# Side-chain replacements in a minibinder against a secreted Pseudomonas protein

The target is a secreted protein from Pseudomonas, or possibly one domain of it.

Target sequence: MKTNKTLLASLAFATLCTSVTAQAGPAVTVTFKNLGSEVAEYKPVTRNEISARLNAKSPINSAVPPGGSDTYSMQSTLSPDTSYASVRYVMGSKICVFSTTFIKLPGAGGAKVPKWNRTANSEGGAVCAATSRATNLSTYAWAAEFTMK

Starting minibinder, 73 residues: QNNNDDSDDPGGIFTEKELQDMIIFLLDMIHMLEKMLAKAKKSGDKKLVEILERLIQFLKKIMKFFKNMLASQ

Here is the predicted structure of the unmutated complex.
Amino acid sequence: MKTNKTLLASLAFATLCTSVTAQAGPAVTVTFKNLGSEVAEYKPVTRNEISARLNAKSPINSAVPPGGSDTYSMQSTLSPDTSYASVRYVMGSKICVFSTTFIKLPGAGGAKVPKWNRTANSEGGAVCAATSRATNLSTYAWAAEFTMK
Amino acid sequence: QNNNDDSDDPGGIFTEKELQDMIIFLLDMIHMLEKMLAKAKKSGDKKLVEILERLIQFLKKIMKFFKNMLASQ
């Protein structure tokens, strides 16, 4: 009996997510790779990093062992013109702060033009790197790879 | 890139990361204020509605300003 109500609630939730998706920006798939010799801990701090965590579509591992990786997706529901991931990893005193963004910006003739960016900021002797690429030009979905050692 | 730019456009002293972070932060704030505005409209608090509408429009102008700076880089 409760299975039918759970399925109806799940279907209603999916319908609401579809309605919210009309206001959502594109999804980003993030792969974090720990190239260091210690465990890297996922530790959001800033408002943007906490907000990004709330936009995660799947669990994010709190710890990534040496040589390991973690892959997750984030999708902002704030605007169809903007989406992002902002994530922070700590390995002892080493800190990597990563971001990747999609923002439609004003272009020639007043048309909005998509722009993807990524950043990696290193602290405490960390070596942090970021790359990204669009994966679907119709939806503007993209992927980013973040590395830390 | 870190550029010291004296163009006619405001900005040029902000990095791309700083501009992106500011735009995202403002978008979050605007969204929160829009939720507060909806509640204020339901409660009939006309004074709060006017304050929130003005604040939202002001933050949207600031966000547009940062978007224009980012586009010029």

The site on the target combines helical residues (Arg47, Asn48, Ser51), a loop (Leu78, Ser79) and strands bearing Thr82, Tyr84, Thr101, Ile103, Leu105, Pro106 and Asn117, among others. The binder's first helix covers most of this surface, while its second meets target Leu105 and Pro106.

All structures and binding effects are computed rather than measured, with a model scoring each interface. Each mutant is made from and compared with the working design, the best sequence so far.

## 1. Q20E/F25M

Predicted binding is much weaker with Q20E/F25M. In the first helix, binder Gln20 hydrogen-bonds to target Thr101, and Phe25 rests against target Arg47. A partly buried charge at 20 may be costly, but the mutant cannot be placed reliably.

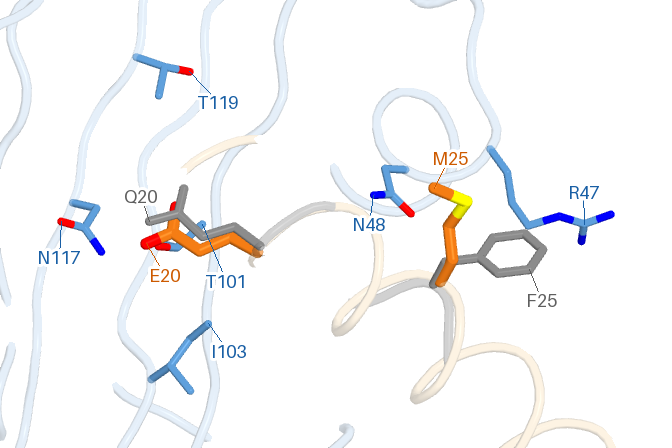
Q20E/F25M overlaid on the earlier pose, with old side chains gray, new ones orange and target residues, including Arg47 and Thr101, blue. The close-ups each come from a single predicted structure, whose polar contacts are dashed; some don't hold up in repeat predictions, and the text doesn't count them.

## 2. E16K/D21N/K67F/A71S

E16K/D21N/K67F/A71S is far inferior by the score. Binder Glu16 forms a salt bridge with target Lys115, which charge reversal could turn into repulsion. The other replacements alter contacts with target Asn48, Leu105 and Pro106, and the uncertain pose leaves the cause open.

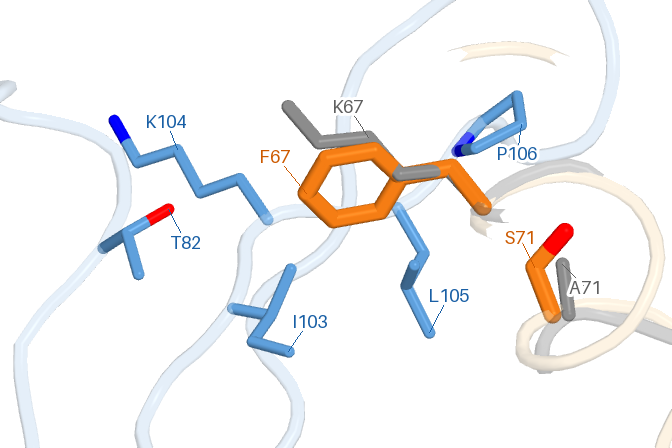
K67F/A71S superimposed on the earlier pose near target Ile103, Leu105 and Pro106.

## 3. D21E/F25H/L27S/A71E

D21E/F25H/L27S/A71E is predicted to destabilize the complex greatly. Binder Leu27 lies against target Leu78, Ser79 and Thr82, and binder Ala71 against target Leu105 and Pro106. No dependable pose emerges; plausibly serine offers too little nonpolar surface and glutamate suits its hydrophobic neighbors poorly.

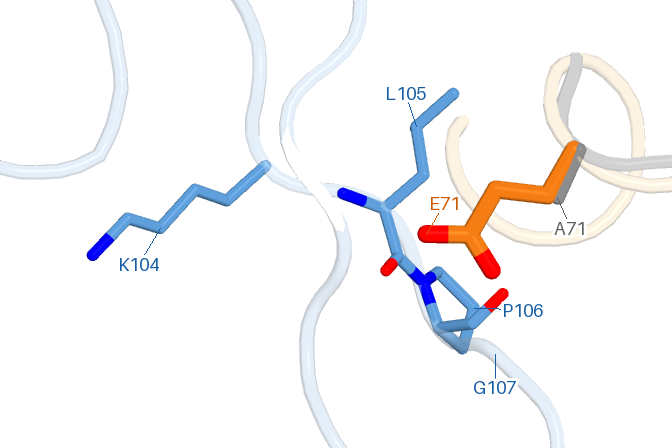
A71E on the earlier pose, beside target Leu105 and Pro106.

## 4. Q20S/I24Q/L27E/D28M

With Q20S/I24Q/L27E/D28M, predicted binding is far weaker. Binder Ile24, which contacts target Asn48 and Tyr84, turns polar, as does Leu27. Methionine also cannot reproduce Asp28's hydrogen bond to target Ser51. Any of these could matter, and the new contacts are unresolved.

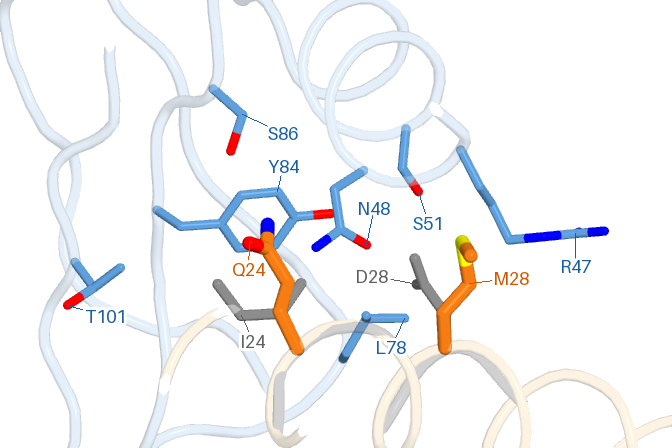
I24Q/D28M overlaid on the earlier pose near target Asn48, Ser51 and Tyr84.

## 5. I23R/A71M

By the score, I23R/A71M is greatly inferior. Binder Ile23 makes a hydrophobic contact with target Ile103, an unlikely partner for charged arginine. Methionine may also crowd target Leu105, though there is no trustworthy pose to check.

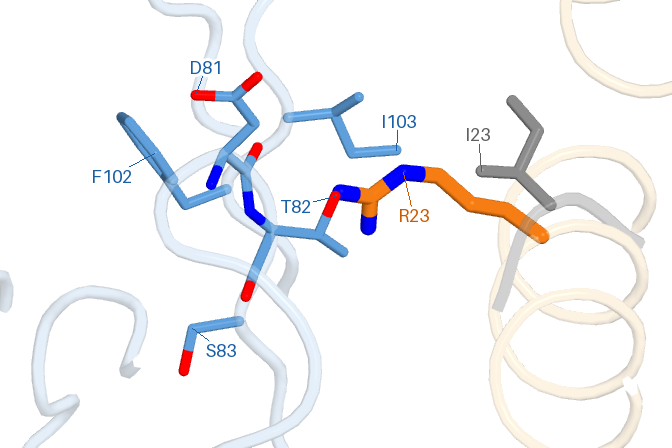
I23R placed on the earlier pose near target Thr82 and Ile103.

## 6. I23Q/I24D

I23Q/I24D gives much weaker predicted binding. The binder's adjacent isoleucines cover target Ile103, Asn48 and Tyr84. The mutant's placement is uncertain, but polar side chains would presumably pay more to shed water here.

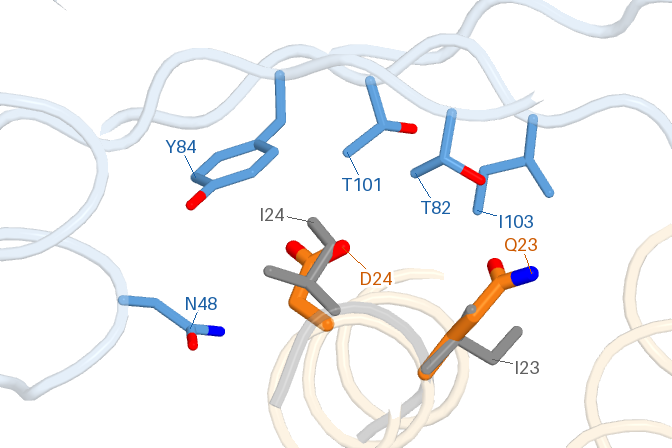
I23Q/I24D on the earlier pose, with target Asn48, Tyr84 and Ile103.

## 7. F25M/L27F

F25M/L27F is inferior by the score. It removes the ring beside target Arg47 and introduces one where leucine meets target Leu78, Ser79 and Thr82. Both positions stay hydrophobic, and without a reliable pose the contacts cannot explain the loss.

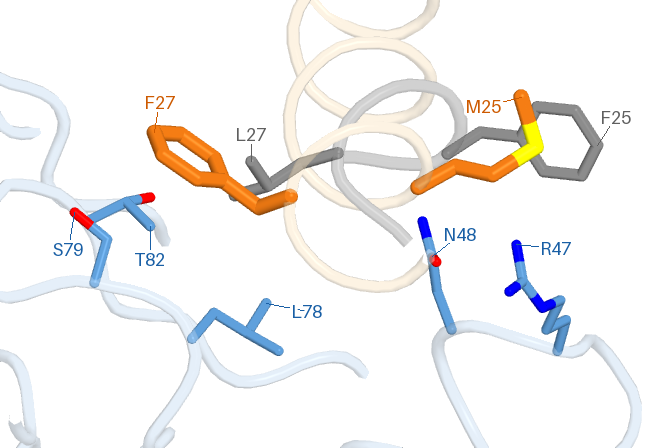
F25M/L27F with target Arg47, Leu78 and Thr82.

## 8. D21V/A71V

Strong destabilization is predicted for D21V/A71V. Binder Asp21 has a backbone hydrogen bond with target Asn48, and Ala71 sits against target Leu105 and Pro106. Branched valine might strain either helix or fit poorly, although the resulting arrangement is unclear.

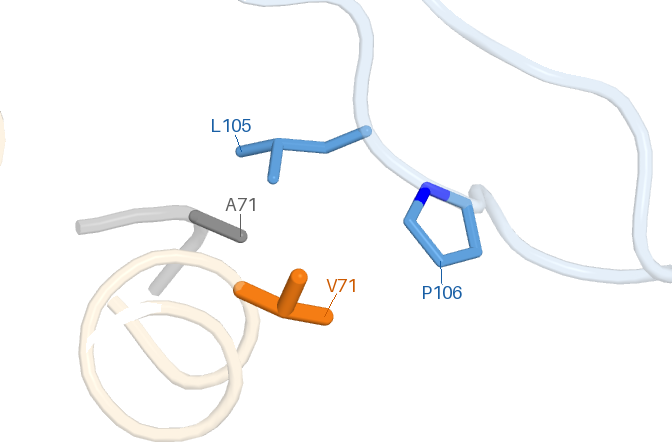
A71V beside target Leu105 and Pro106.

## 9. F25M/L27Y

Predicted binding is stronger with F25M/L27Y, which becomes the working design. Binder Tyr27 keeps leucine's partners and adds target Asp81, while Met25 only grazes target Arg47.

As the pose shifts, binder Lys67 gains a hydrogen bond to the backbone of target Lys104, and Asp21 trades its backbone bond with target Asn48 for a side-chain one. Binder Glu16 loses its salt bridge, and Ile24 leaves target Asn48. Mutant 7 differs only in lacking the tyrosine hydroxyl, so that group may help a ring suit this partly polar patch.

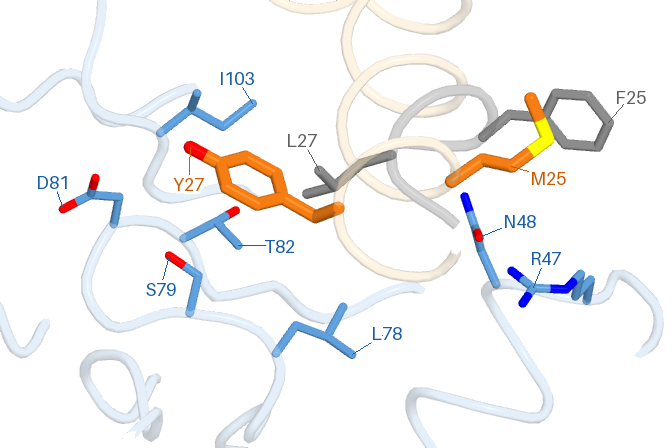
F25M/L27Y with target Arg47, Leu78, Asp81 and Thr82.

## 10. I24N/Y27F/D28Q/K67L

I24N/Y27F/D28Q/K67L proves far inferior by the score. The binder gives up that hydroxyl, the Asp28 charge now paired with target Arg47, and the lysine bonded to target Lys104. Position 24 also turns polar beside target Tyr84. These effects cannot be separated, and the pose is unreliable.

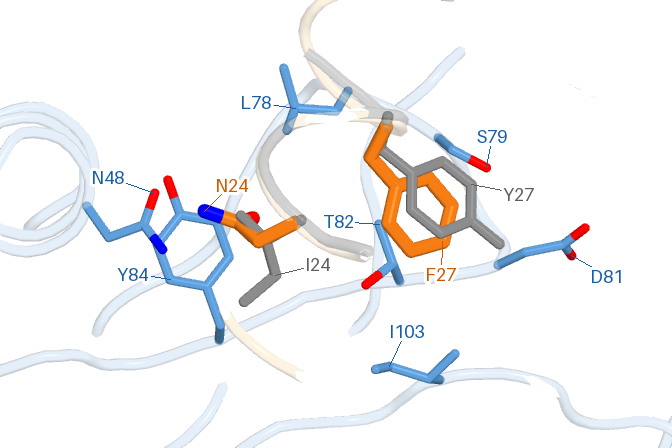
I24N/Y27F overlaid on the earlier pose near target Leu78, Asp81 and Tyr84.

## 11. S7K/E16Q/Y27L/D28L

S7K/E16Q/Y27L/D28L is predicted to stabilize the complex, and all four replacements join Met25 in the working design. Binder Leu28 sacrifices the salt bridge to target Arg47 and settles against target Ser51 and Leu78, the latter a natural hydrophobic partner. Gln16 hydrogen-bonds to target Asn117, Leu27 resumes its original contacts, and Lys7, in a binder loop, makes no lasting contact.

The pose shifts again: binder Gln20 reaches target Ile103, Asp21 and Ile24 recover their original contacts with target Asn48, and Lys67 loses its hydrogen bond. Better nonpolar packing is a plausible explanation, but no single replacement can take the credit.

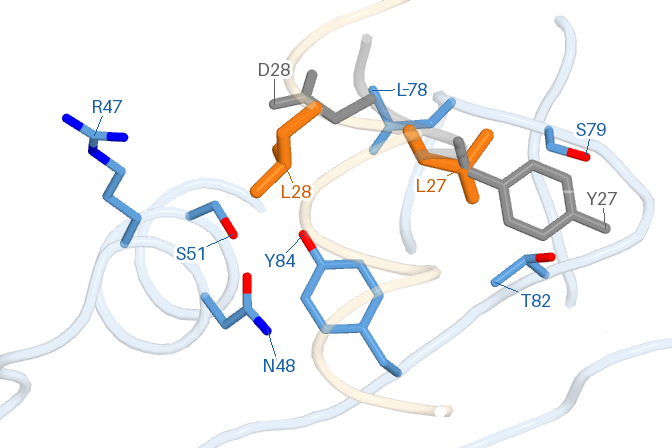
Y27L/D28L with target Ser51, Leu78 and Thr82.

## 12. Q20H/L27I

For Q20H/L27I, predicted binding is much weaker. Binder His20 retains glutamine's packing and adds hydrogen bonds to target Thr101 and Asn117, while Ile27 loses target Ser79. The contacts do not explain so large a drop, a reminder that extra hydrogen bonds guarantee nothing.

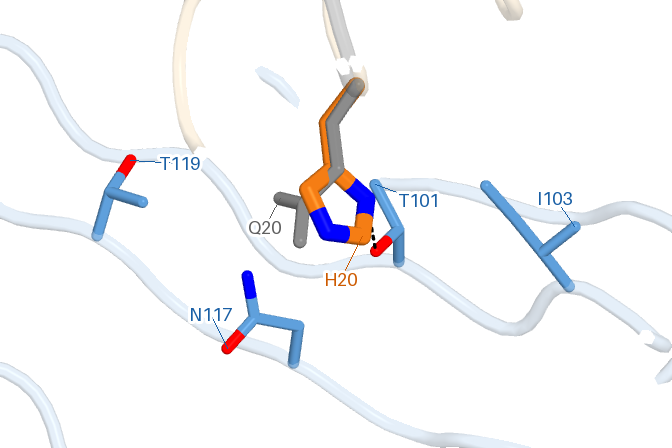
Q20H among target Thr101, Ile103 and Asn117.

## 13. M25W/L27R/K67R/A71E

M25W/L27R/K67R/A71E is predicted to destabilize the complex severely. It enlarges binder position 25 and introduces charges at 27 and 71, beside target Leu78 and Leu105 respectively. Those nonpolar neighbors may disfavor the charges, but no credible pose confirms this.

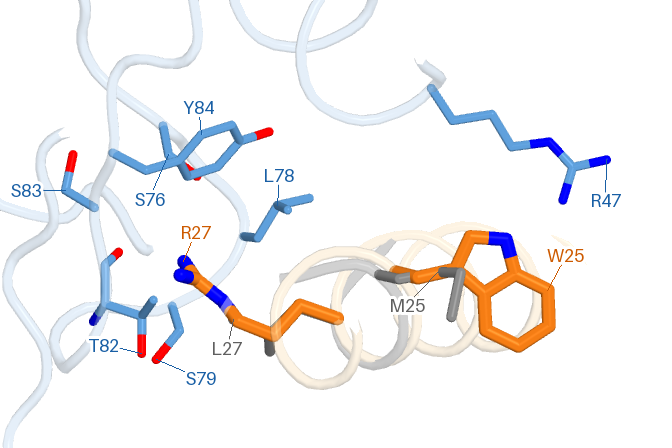
M25W/L27R on the earlier pose near target Arg47, Leu78 and Thr82.

## 14. I23A/L28V

The score rates I23A/L28V far inferior. In a shifted pose, binder Ala23 no longer reaches target Ile103, and Val28 keeps target Leu78 but loses Ser51. Both replacements remain nonpolar, suggesting that side-chain length matters too.

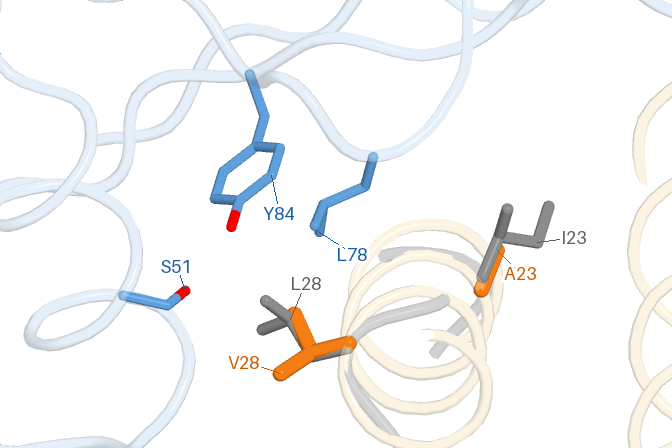
I23A/L28V near target Ser51, Leu78 and Tyr84, with the old binder overlaid on the new pose.

## 15. I24D/K67L

I24D/K67L leaves predicted binding far weaker. Leucine could in principle preserve lysine's contact with target Leu105, so the charge facing target Asn48 and Tyr84 is the likelier problem. The replacements come together, however, and their contacts are undetermined.

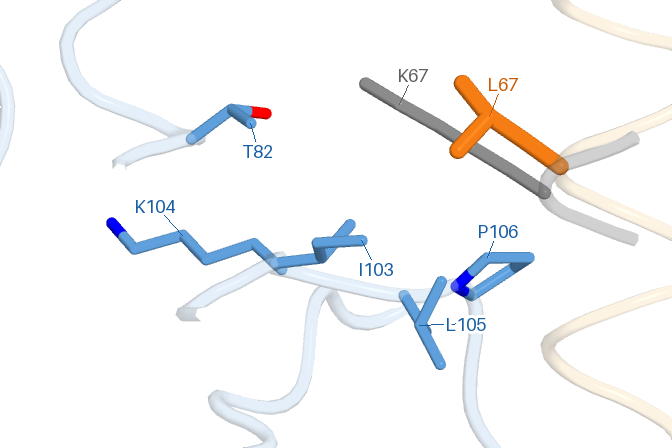
K67L superimposed on the earlier pose near target Ile103 and Leu105.

## 16. L28Q/K67A

A large destabilization is predicted with L28Q/K67A. Binder Gln28 exchanges packing against target Ser51 and Leu78 for a hydrogen bond to Asn48, while Ala67 touches target Ile103 and Leu105. The binder moves, gaining some contacts but losing others, including Gln16's bond to target Asn117. The gains apparently fail to compensate.

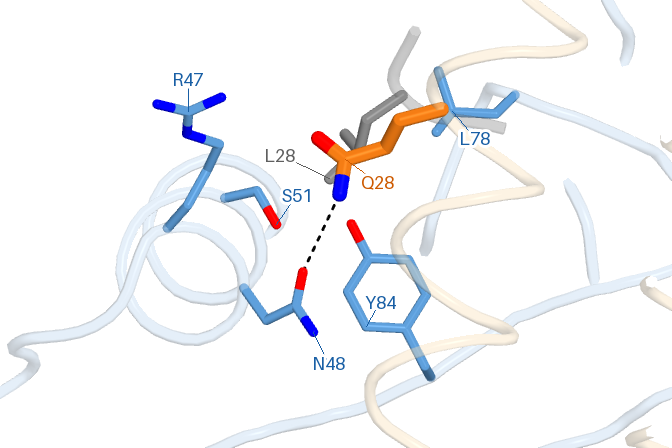
L28Q with target Asn48, Ser51 and Leu78.

## 17. L27I/N68Q

L27I/N68Q is inferior by the score. Binder position 68 only brushes target Pro106 before and after. Ile27 again loses target Ser79, and the shifted pose breaks Gln16's hydrogen bond. Together with mutant 12, this suggests that leucine's shape fits better than isoleucine's.

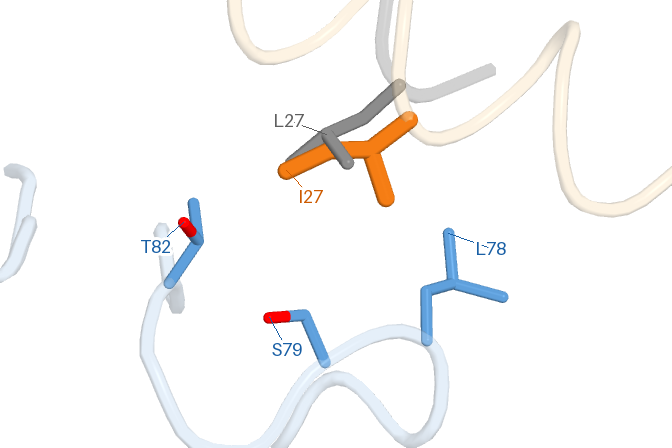
L27I beside target Leu78, Ser79 and Thr82.

## The final design and the target's preferences

Mutant 11 is the best overall, with much stronger predicted binding than the start. Its net replacements are S7K/E16Q/F25M/D28L.

Final sequence: QNNNDDKDDPGGIFTQKELQDMIIMLLLMIHMLEKMLAKAKKSGDKKLVEILERLIQFLKKIMKFFKNMLASQ

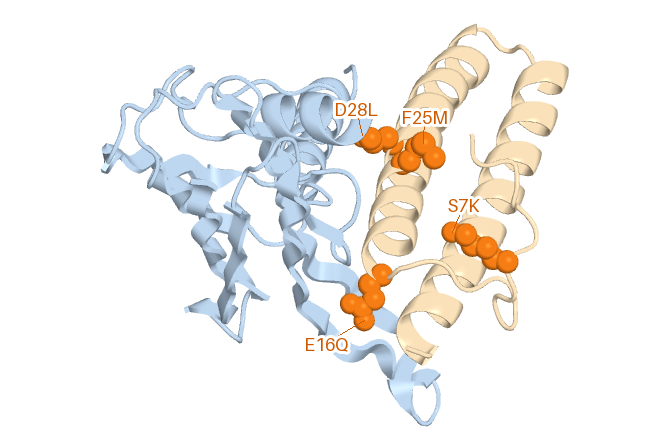
The final complex, with the target pale blue, the binder pale orange and side chains that differ from the start as orange spheres.

The predictions favor a hydrophobic face on the binder's first helix: Ile23 against target Ile103, Ile24 against target Asn48 and Tyr84, and Leu27 and Leu28, joined by His31, around target Leu78. Tyrosine is also accommodated at 27. Polar binder residues flank this face, with Gln16 bonding to target Asn117, Gln20 lying over target Thr101, and Asp21 meeting target Asn48. On the second helix, Lys67, Leu70 and a small Ala71 cover target Leu105.

Because every mutant combines replacements, preferences at single positions remain inferences. The predictions argue against polar or charged residues at binder positions 23 and 24, charges or isoleucine at 27, shortening 23 and 28 together, and enlarging 71. They favor keeping nonpolar side chains of the right length and shape over trading that fit for extra hydrogen bonds.